User: The target is an ArsR/SmtB family metalloregulator, a transcription factor from Pelagibacterium, and the binder is a 75-residue minibinder. How does the starting design sit on it?

Target: MTEIGVIGANSVVSTQDRNSVIFTAISDPHRRAIVERLARNGPMTVGELSTPFAISAPAISRHLKVLEAAGVVRRTVDRQWRVCQLELAGLRQVRSWLETVLTAND

Starting design: SEKSEKAMKEFISDVKLQLKEYKENPSQETLDFLKNALDFYEGDADDNEDFKKLIQATKKLYKRLKKEFEAAQAQ

Structure prediction before any mutation:
């Protein structure tokens, strides 16, 4: 029996459905690079995120929308700057699942 | 979509503010605020043709203001 989240009358949402959303969001190498930079530097603008590898600002903005829809980042305002920052809860859930798999025979 | 319409209204409000601040204090910083708004909202426009047109029009405006600012600095 799988541990199960709450959902409508005829469906059962598992933590693996949430994990699937997170895995899809971070499957792209550019989106993983964005996540890594936000983890290292804290909140960043789209312009700052686009700089090191000539990834265009429009492409970064679209990647951030995918990450935001998955709950991996959020968009906020720091004084007058519109920035993006990590939301860690989903990533911690994926880590917990990975730890379960990696330690299953311990 | 309802999300893109909401984001478009936010973009319009933000651009109006940044243009006002640029007019009152022309500077690299006030130009950068306008660029930041453009970059921030562009992904929200993908499914909304009116929003796309607004983004493109605002980019043209930004490029014109940037050229004017740089020309003024050179004199």
């Amino acid at each position: 029996m799988t541990e199960i989240g709450v959902i409508g009358a005829n469906s059962v949402v598992s933590t693996q459905d949430r994990n699937s959303v997170i895995f899809t969001a971070i499957s792209d190498p550019h989106r993983r690079a964005i996540v890594e930079r936000l983890a290292r530097n804290g909140p960043m603008t789209v312009g700052e995120l686009s700089t090191p590898f000539a990834i265009s600002a429009p492409a970064i903005s679209r990647h951030l929308k995918v990450l935001e829809a998955a709950g991996v980042v959020r968009r906020t305002v720091d004084r007058q700057w519109r920035v993006c920052q990590l939301e860690l809860a989903g990533l911690r859930q994926v880590r917990s699942w990975l730890e379960t798999v990696l330690t299953a025979n311990d | 979509s309802e999300k893109s319409e909401k984001a478009m209204k936010e973009f319009i409000s933000d651009v109006k503010l940044q243009l006002k601040e640029y007019k009152e204090n022309p500077s690299q910083e006030t130009l950068d605020f306008l660029k930041n708004a453009l970059d921030f909202y562009e992904g929200d426009a993908d499914d909304n043709e009116d929003f796309k047109k607004l983004i493109q029009a605002t980019k043209k405006l930004y490029k014109r203001l940037k050229k004017e600012f740089e020309a003024a600095q050179a004199q």

Advisor: The structures and outcomes here all come from computation, with nothing measured. The binder lays its second helix across the target. Its Asp32, Phe33 and Asn36 gather around the target's Trp81, while Phe40 lies against the target's Arg75 and Arg82. Further along, the binder's Asp44 and Asp46 form salt bridges with target Arg75 and Arg62. From the first helix, Asp14 pairs with target Arg82 and Glu21 hydrogen-bonds to target Gln80.

User: The first trial is K35M/F40D. Lys35 has no lasting contact, while Phe40 rests on target Arg75 and Arg82 and hydrogen-bonds through its backbone to target Ser61 and Arg75. What happens?

Advisor: Predicted affinity decreases sharply, and no reliable binding position emerges. Aspartate might seem a natural partner for arginines, but it probably cannot replace a ring's broad surface against their side chains. K35M could also contribute.

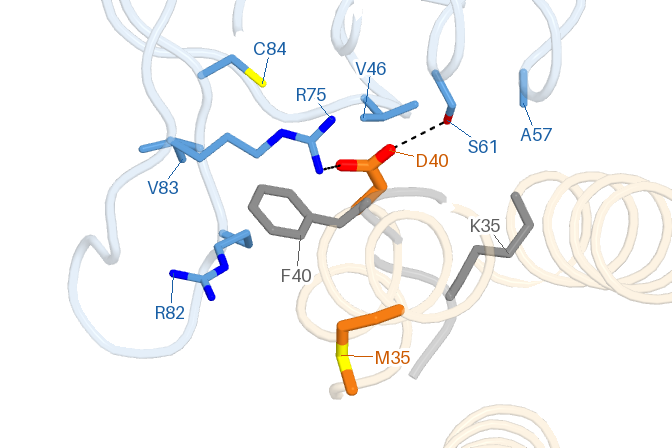
F40D and K35M near target Ser61, Arg75 and Arg82, with old side chains gray, new ones orange and target residues blue. The close-ups each come from a single predicted structure, whose polar contacts are dashed; the text goes by what most predictions agree on, which may be fewer bonds.

User: What about E29R/F40Y/G43A? Glu29 makes no regular contact, Phe40 is on those arginines, and Gly43 has a backbone hydrogen bond to target Ser61.

Advisor: This design ranks higher and becomes the baseline. Tyr40 stays against both arginines, keeping the backbone bond to Arg75 but not Ser61. Ala43 keeps its bond and now nestles against target Ser61, Arg62 and Lys65, while Arg29 just grazes target Trp81. Nearby, the binder's Glu42 gains contact with Ser61 and a salt bridge to Arg62, though Asp46 lies less snugly on that arginine. Alanine plausibly fills a small gap and steadies the helix, but no single mutation can take the credit.

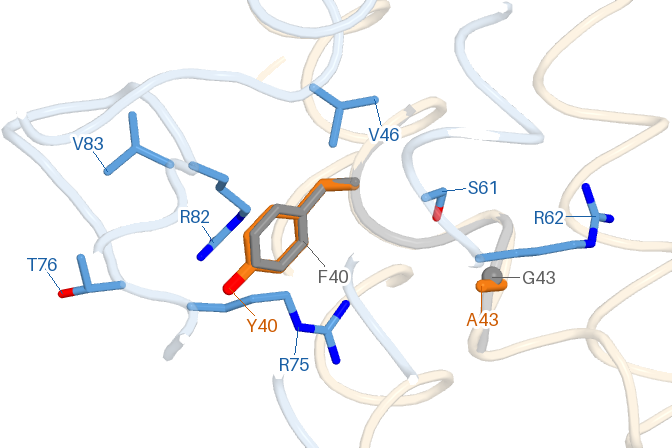
F40Y and G43A with target Ser61, Arg62, Arg75 and Arg82.

User: On that baseline, how does Q18F/E70D fare? Gln18 only brushes target Gln80, and Glu70, in the third helix, has no persistent contact.

Advisor: Predicted binding is weaker. Neither new residue settles on the target, and the binder's Asp14 loses its close fit against target Arg82. The ring may be disturbing its surroundings without adding a contact.

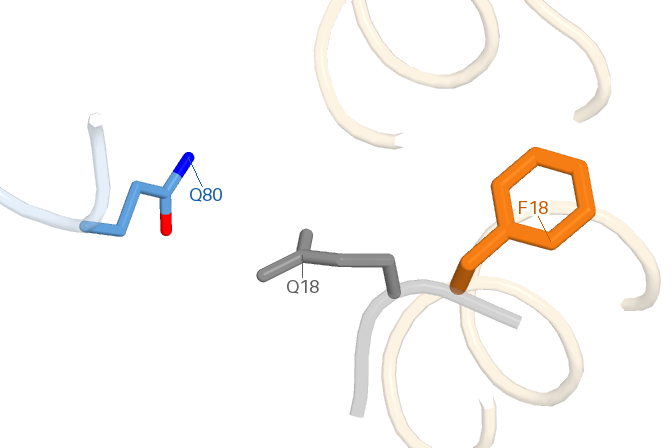
Q18F beside target Gln80.

User: And S1D/Q18F/Q56E? Gln18 again brushes Gln80, while Ser1 at the chain's start and Gln56 in the third helix do not engage the target.

Advisor: The combination is expected to reduce affinity. None of the new side chains holds a contact. The binder's Arg29 settles onto target Trp81, but Asp14 again loosens against Arg82 and Glu21 loses its hydrogen bond to Gln80. Those losses suggest a shift in the first helix.

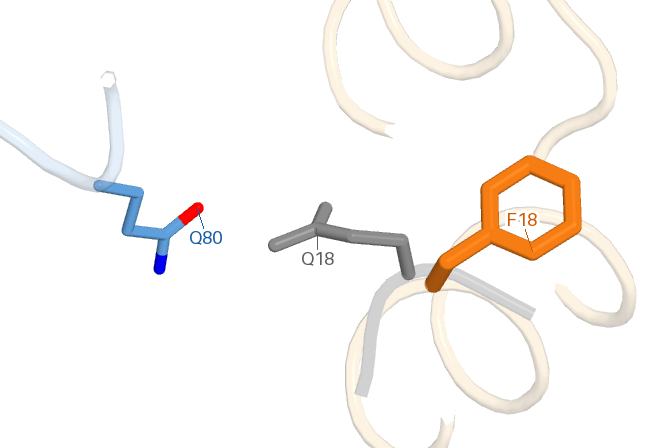
Q18F with target Gln80.

User: Suppose Q18F comes with E42Q. Besides Gln18's light touch, that changes Glu42, which lies on target Pro58 and Ser61 and pairs with target Arg62.

Advisor: It ranks lower. Gln42 retains only Pro58, Phe18 finds no stable partner, and the same Asp14 and Glu21 contacts disappear. Losing the salt bridge might matter, but the recurring first-helix changes also implicate Q18F.

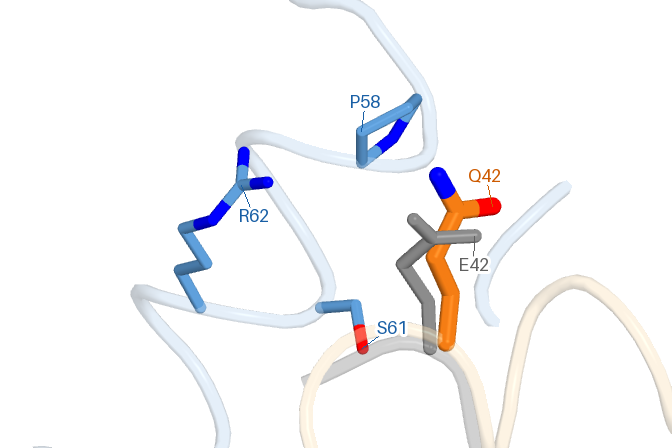
E42Q near target Pro58, Ser61 and Arg62.

User: Next is V15A/Q18F. Val15 has no regular target contact, and Gln18 still skims Gln80. What is predicted?

Advisor: Predicted affinity increases, and both mutations join the baseline. Phe18 now lies against target Gln80 and Arg82, although Asp14's close fit and Glu21's hydrogen bond are lost here too. Ala15 stays off the target, about one helical turn from Phe18. Its smaller size may let the ring or the helix settle into place. Since Q18F ranks lower with its other partners, the gain seems to depend on this pairing, though V15A is not tried alone.

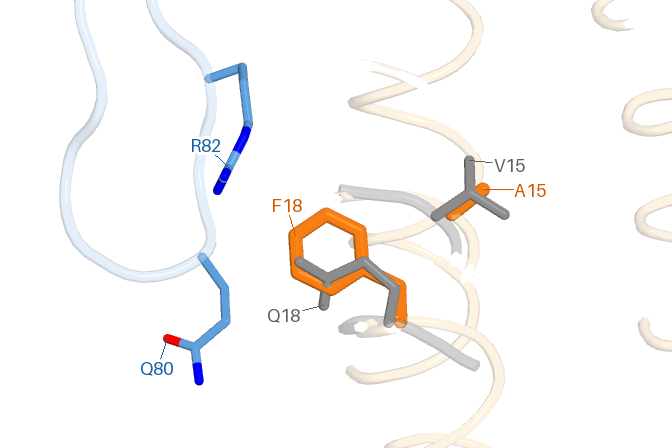
Q18F and V15A with target Gln80 and Arg82.

User: From there, what does I12L/N36K do? Ile12 is not an interface residue. Asn36 sits against target Trp81 and Arg82 and hydrogen-bonds to the Arg82 backbone.

Advisor: Predicted binding is much weaker, with no dependable docked structure. Lysine is probably too long to reproduce the amide's backbone bond, and it brings positive charge near an arginine. An effect of I12L on the binder's fold cannot be excluded.

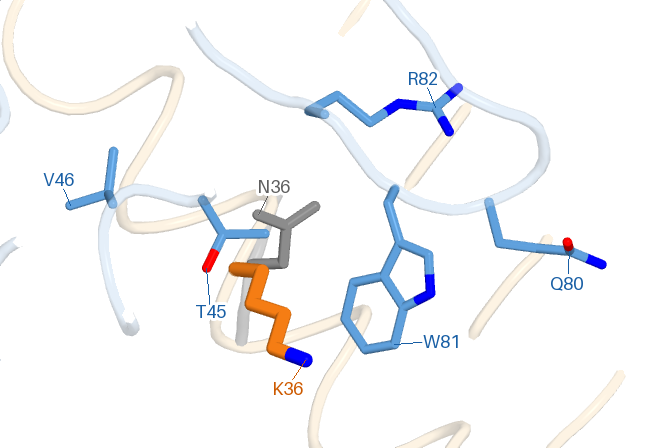
N36K near target Trp81 and Arg82, with the variant overlaid on the earlier design's pose.

User: How about F33N/D46E? Phe33 leans on target Gln80 and Trp81, and the binder's Asp46 pairs with target Arg62.

Advisor: The variant ranks far lower. Glu46 keeps the salt bridge and adds close contact with Arg62. Asn33 hydrogen-bonds to Gln80 but leaves Trp81. The binder's Asp32 also loses Trp81, and Phe18 and Asn36 no longer rest on Arg82. Removing the ring is the likelier cause, as it appears to support this whole patch.

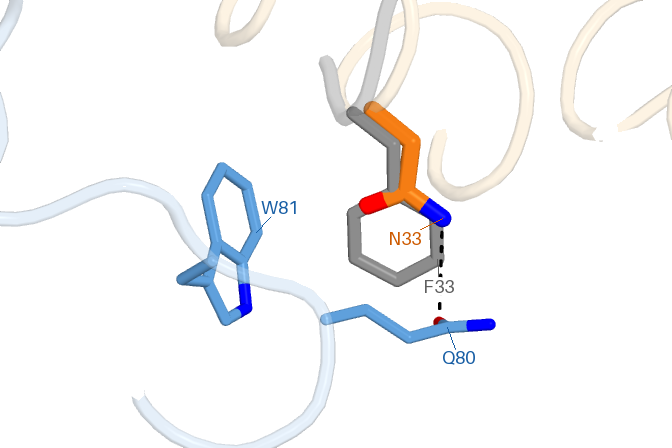
F33N beside target Gln80 and Trp81.

User: Consider S1D/L17K/E42Q. Ser1 and Leu17 have no sustained contacts, while Glu42 has target Pro58, Ser61 and Arg62.

Advisor: Predicted affinity is about the same, and the baseline stays. Asp1 makes no contact, Lys17 puts a positive charge near target Arg82, and Gln42 keeps only Pro58. The salt bridge from position 42 therefore looks dispensable, unless another change compensates.

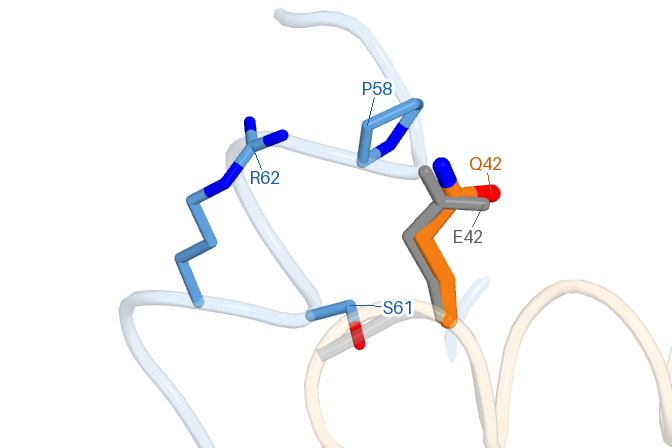
E42Q with target Pro58, Ser61 and Arg62.

User: What follows from F18N/K35Y/Y40N? Phe18 rests on target Gln80 and Arg82, Lys35 just reaches target Ala57, and Tyr40 covers Arg75 and Arg82.

Advisor: These mutations are expected to reduce affinity greatly, and the binder's placement becomes uncertain. Two rings flanking Arg82 give way to short amides, which probably strips away too much contact surface. The role of Tyr35 cannot be separated.

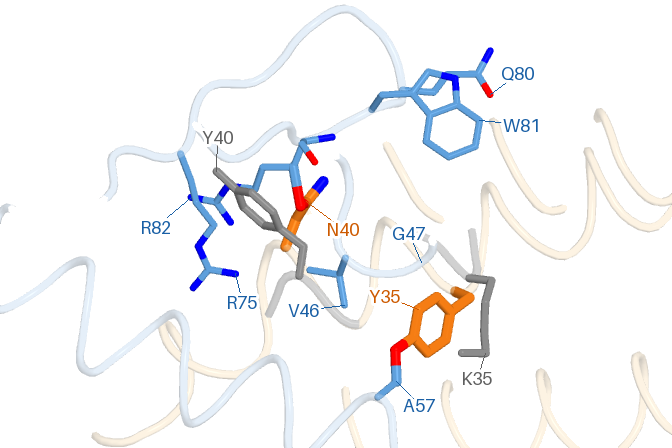
Y40N and K35Y near target Ala57, Arg75 and Arg82.

User: And F18Y/E42L? That changes the ring on target Gln80 and Arg82, and the glutamate on target Pro58, Ser61 and Arg62.

Advisor: Predicted affinity decreases. Tyr18 hydrogen-bonds to the Gln80 backbone but gives up phenylalanine's close contacts, and Leu42 touches only Pro58. The binder's Tyr41 gains a hydrogen bond to Arg82. Because Gln42 loses the same contacts in a design that holds level, displacement of the ring at 18 is a plausible cause, though leucine may contribute.

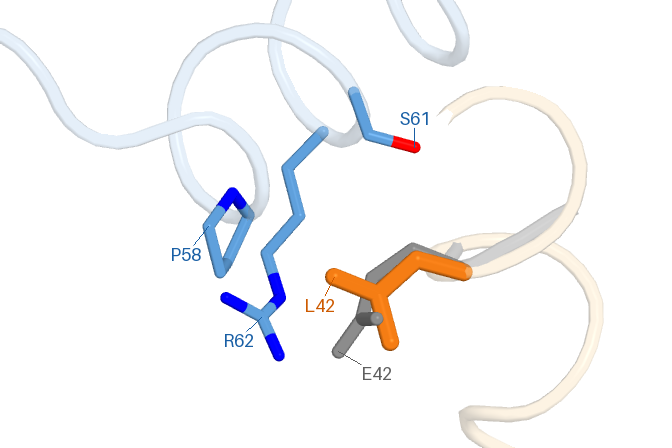
E42L beside target Pro58, Ser61 and Arg62.

User: Take F18M/E21N/D44M. Phe18 is on Gln80 and Arg82, Glu21 now only skims Gln80, and Asp44 forms salt bridges with target Lys65 and Arg75.

Advisor: This ranks far below the baseline and yields no trustworthy complex. Methionine cannot balance the positive charges facing position 44, and it lacks a flat ring at 18. Either could explain the drop, and E21N is not isolated.

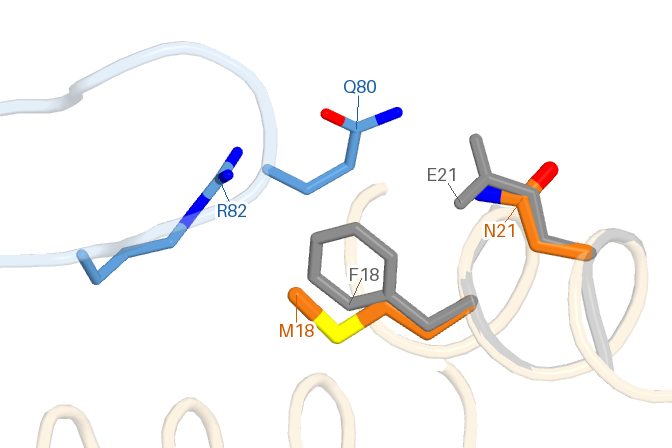
F18M and E21N near target Gln80 and Arg82, with the variant overlaid on the earlier design's pose.

User: What about D14Y/F18Y? Asp14 has a salt bridge to target Arg82, and Phe18 lies against Arg82 and Gln80.

Advisor: Predicted binding is far weaker, without a convincing docked arrangement. F18Y with E42L still docks, so the deeper loss suggests D14Y matters. It removes a charge partner for Arg82 and may crowd the neighboring ring.

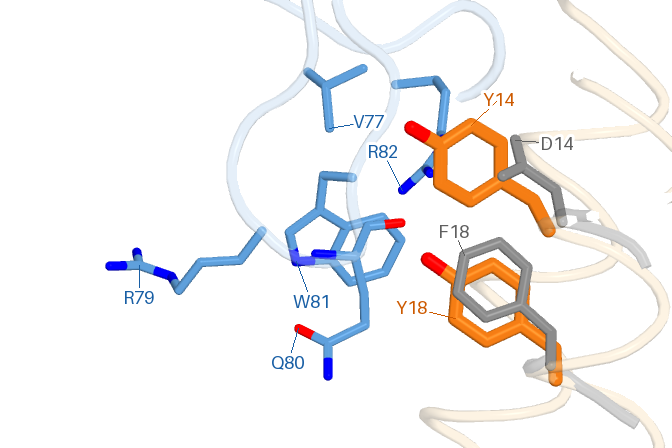
F18Y and D14Y near target Gln80, Trp81 and Arg82, with the variant overlaid on the earlier design's pose.

User: How does K35R/E42D compare? Lys35 grazes target Ala57, and Glu42 contacts target Pro58, Ser61 and Arg62.

Advisor: Its rank is essentially unchanged, so the baseline stands. Arg35 has no lasting contact. Asp42 loses Ser61 but keeps Pro58 and the Arg62 salt bridge. Both swaps preserve charge, and these positions seem to allow some variation in length.

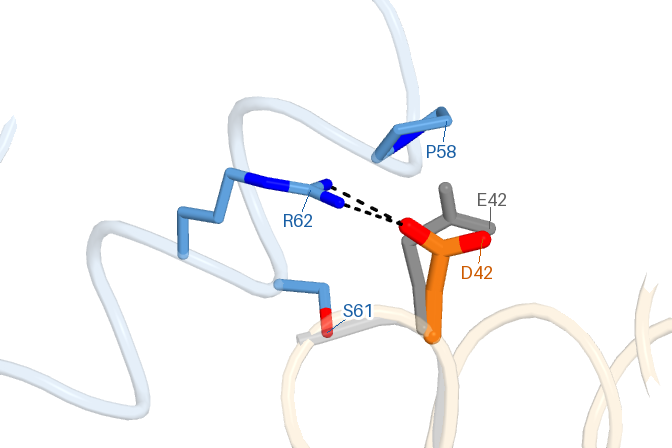
E42D with target Pro58, Ser61 and Arg62.

User: Then D39F/Y40Q? Asp39 sits against target Val46 and Ala57, with a backbone hydrogen bond to target Ser61. Tyr40 covers Arg75 and Arg82, with a backbone bond to Arg75.

Advisor: Predicted affinity falls steeply, and no binding mode is well supported. Phenylalanine may be too bulky at 39, while glutamine removes the ring at 40. Their effects cannot be told apart.

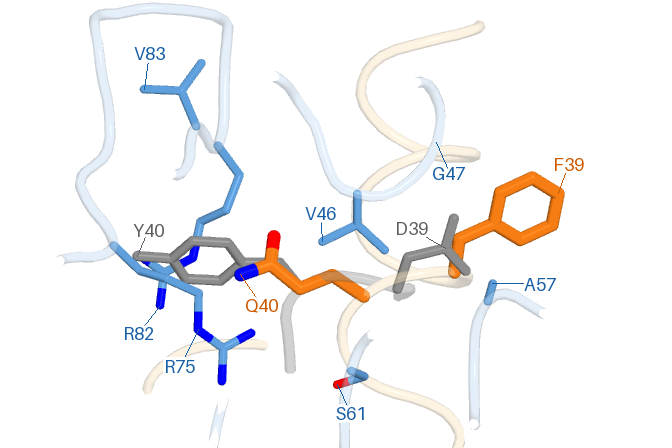
Y40Q and D39F near target Val46, Ala57, Arg75 and Arg82.

User: And Y40R/E42W, replacing the tyrosine on target Arg75 and Arg82 and the glutamate on target Pro58, Ser61 and Arg62?

Advisor: The pair is expected to reduce affinity severely, leaving the binder's position unresolved. Arg40 would face positive charges like its own, and Trp42 may be too large beside Pro58.

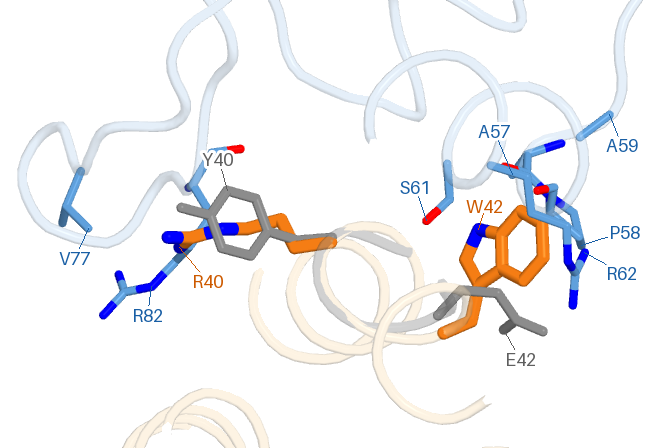
Y40R and E42W near target Pro58, Arg62 and Arg82, with the variant overlaid on the earlier design's pose.

User: Which design is best overall?

Advisor: The one carrying V15A/Q18F/E29R/F40Y/G43A. It ranks far higher than the start, and its interface is predicted with confidence.

Final design: SEKSEKAMKEFISDAKLFLKEYKENPSQRTLDFLKNALDYYEADADDNEDFKKLIQATKKLYKRLKKEFEAAQAQ

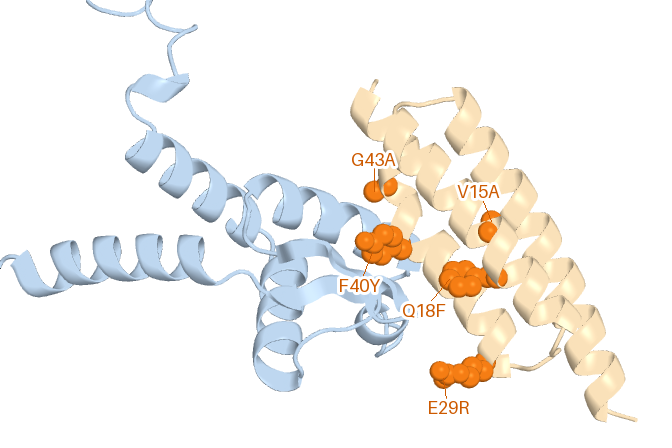
The final complex, with the target pale blue, the binder pale orange and side chains that differ from the start as orange spheres.

User: So what does this target want from a binder?

Advisor: The predictions favor aromatic rings against its arginines and tryptophan, with acidic residues around them. These preferences are inferred from combined mutations.

Binder position 40 suits tyrosine or phenylalanine against target Arg75 and Arg82. Every design with a nonaromatic residue there ranks far lower. Phe33 supports the patch at target Gln80 and Trp81, and Phe18 reaches Gln80 and Arg82 when accompanied by Ala15. Compact side chains suit the close approaches: Asn36 at the Arg82 backbone, Asp39 by target Val46 and Ala57, and Ala43 by target Ser61, Arg62 and Lys65.

For charge pairing, the favored design keeps Asp14 opposite target Arg82, Asp44 opposite Lys65 and Arg75, and Asp46 opposite Arg62. Position 42 is more forgiving, with glutamate, aspartate and glutamine all appearing in designs of similar rank.

The predictions argue against trading the rings for polar side chains, even when a hydrogen bond is gained. They also disfavor positive charge at 36 or 40, bulk at 39, and hydrophobic replacements for Asp14 or Asp44.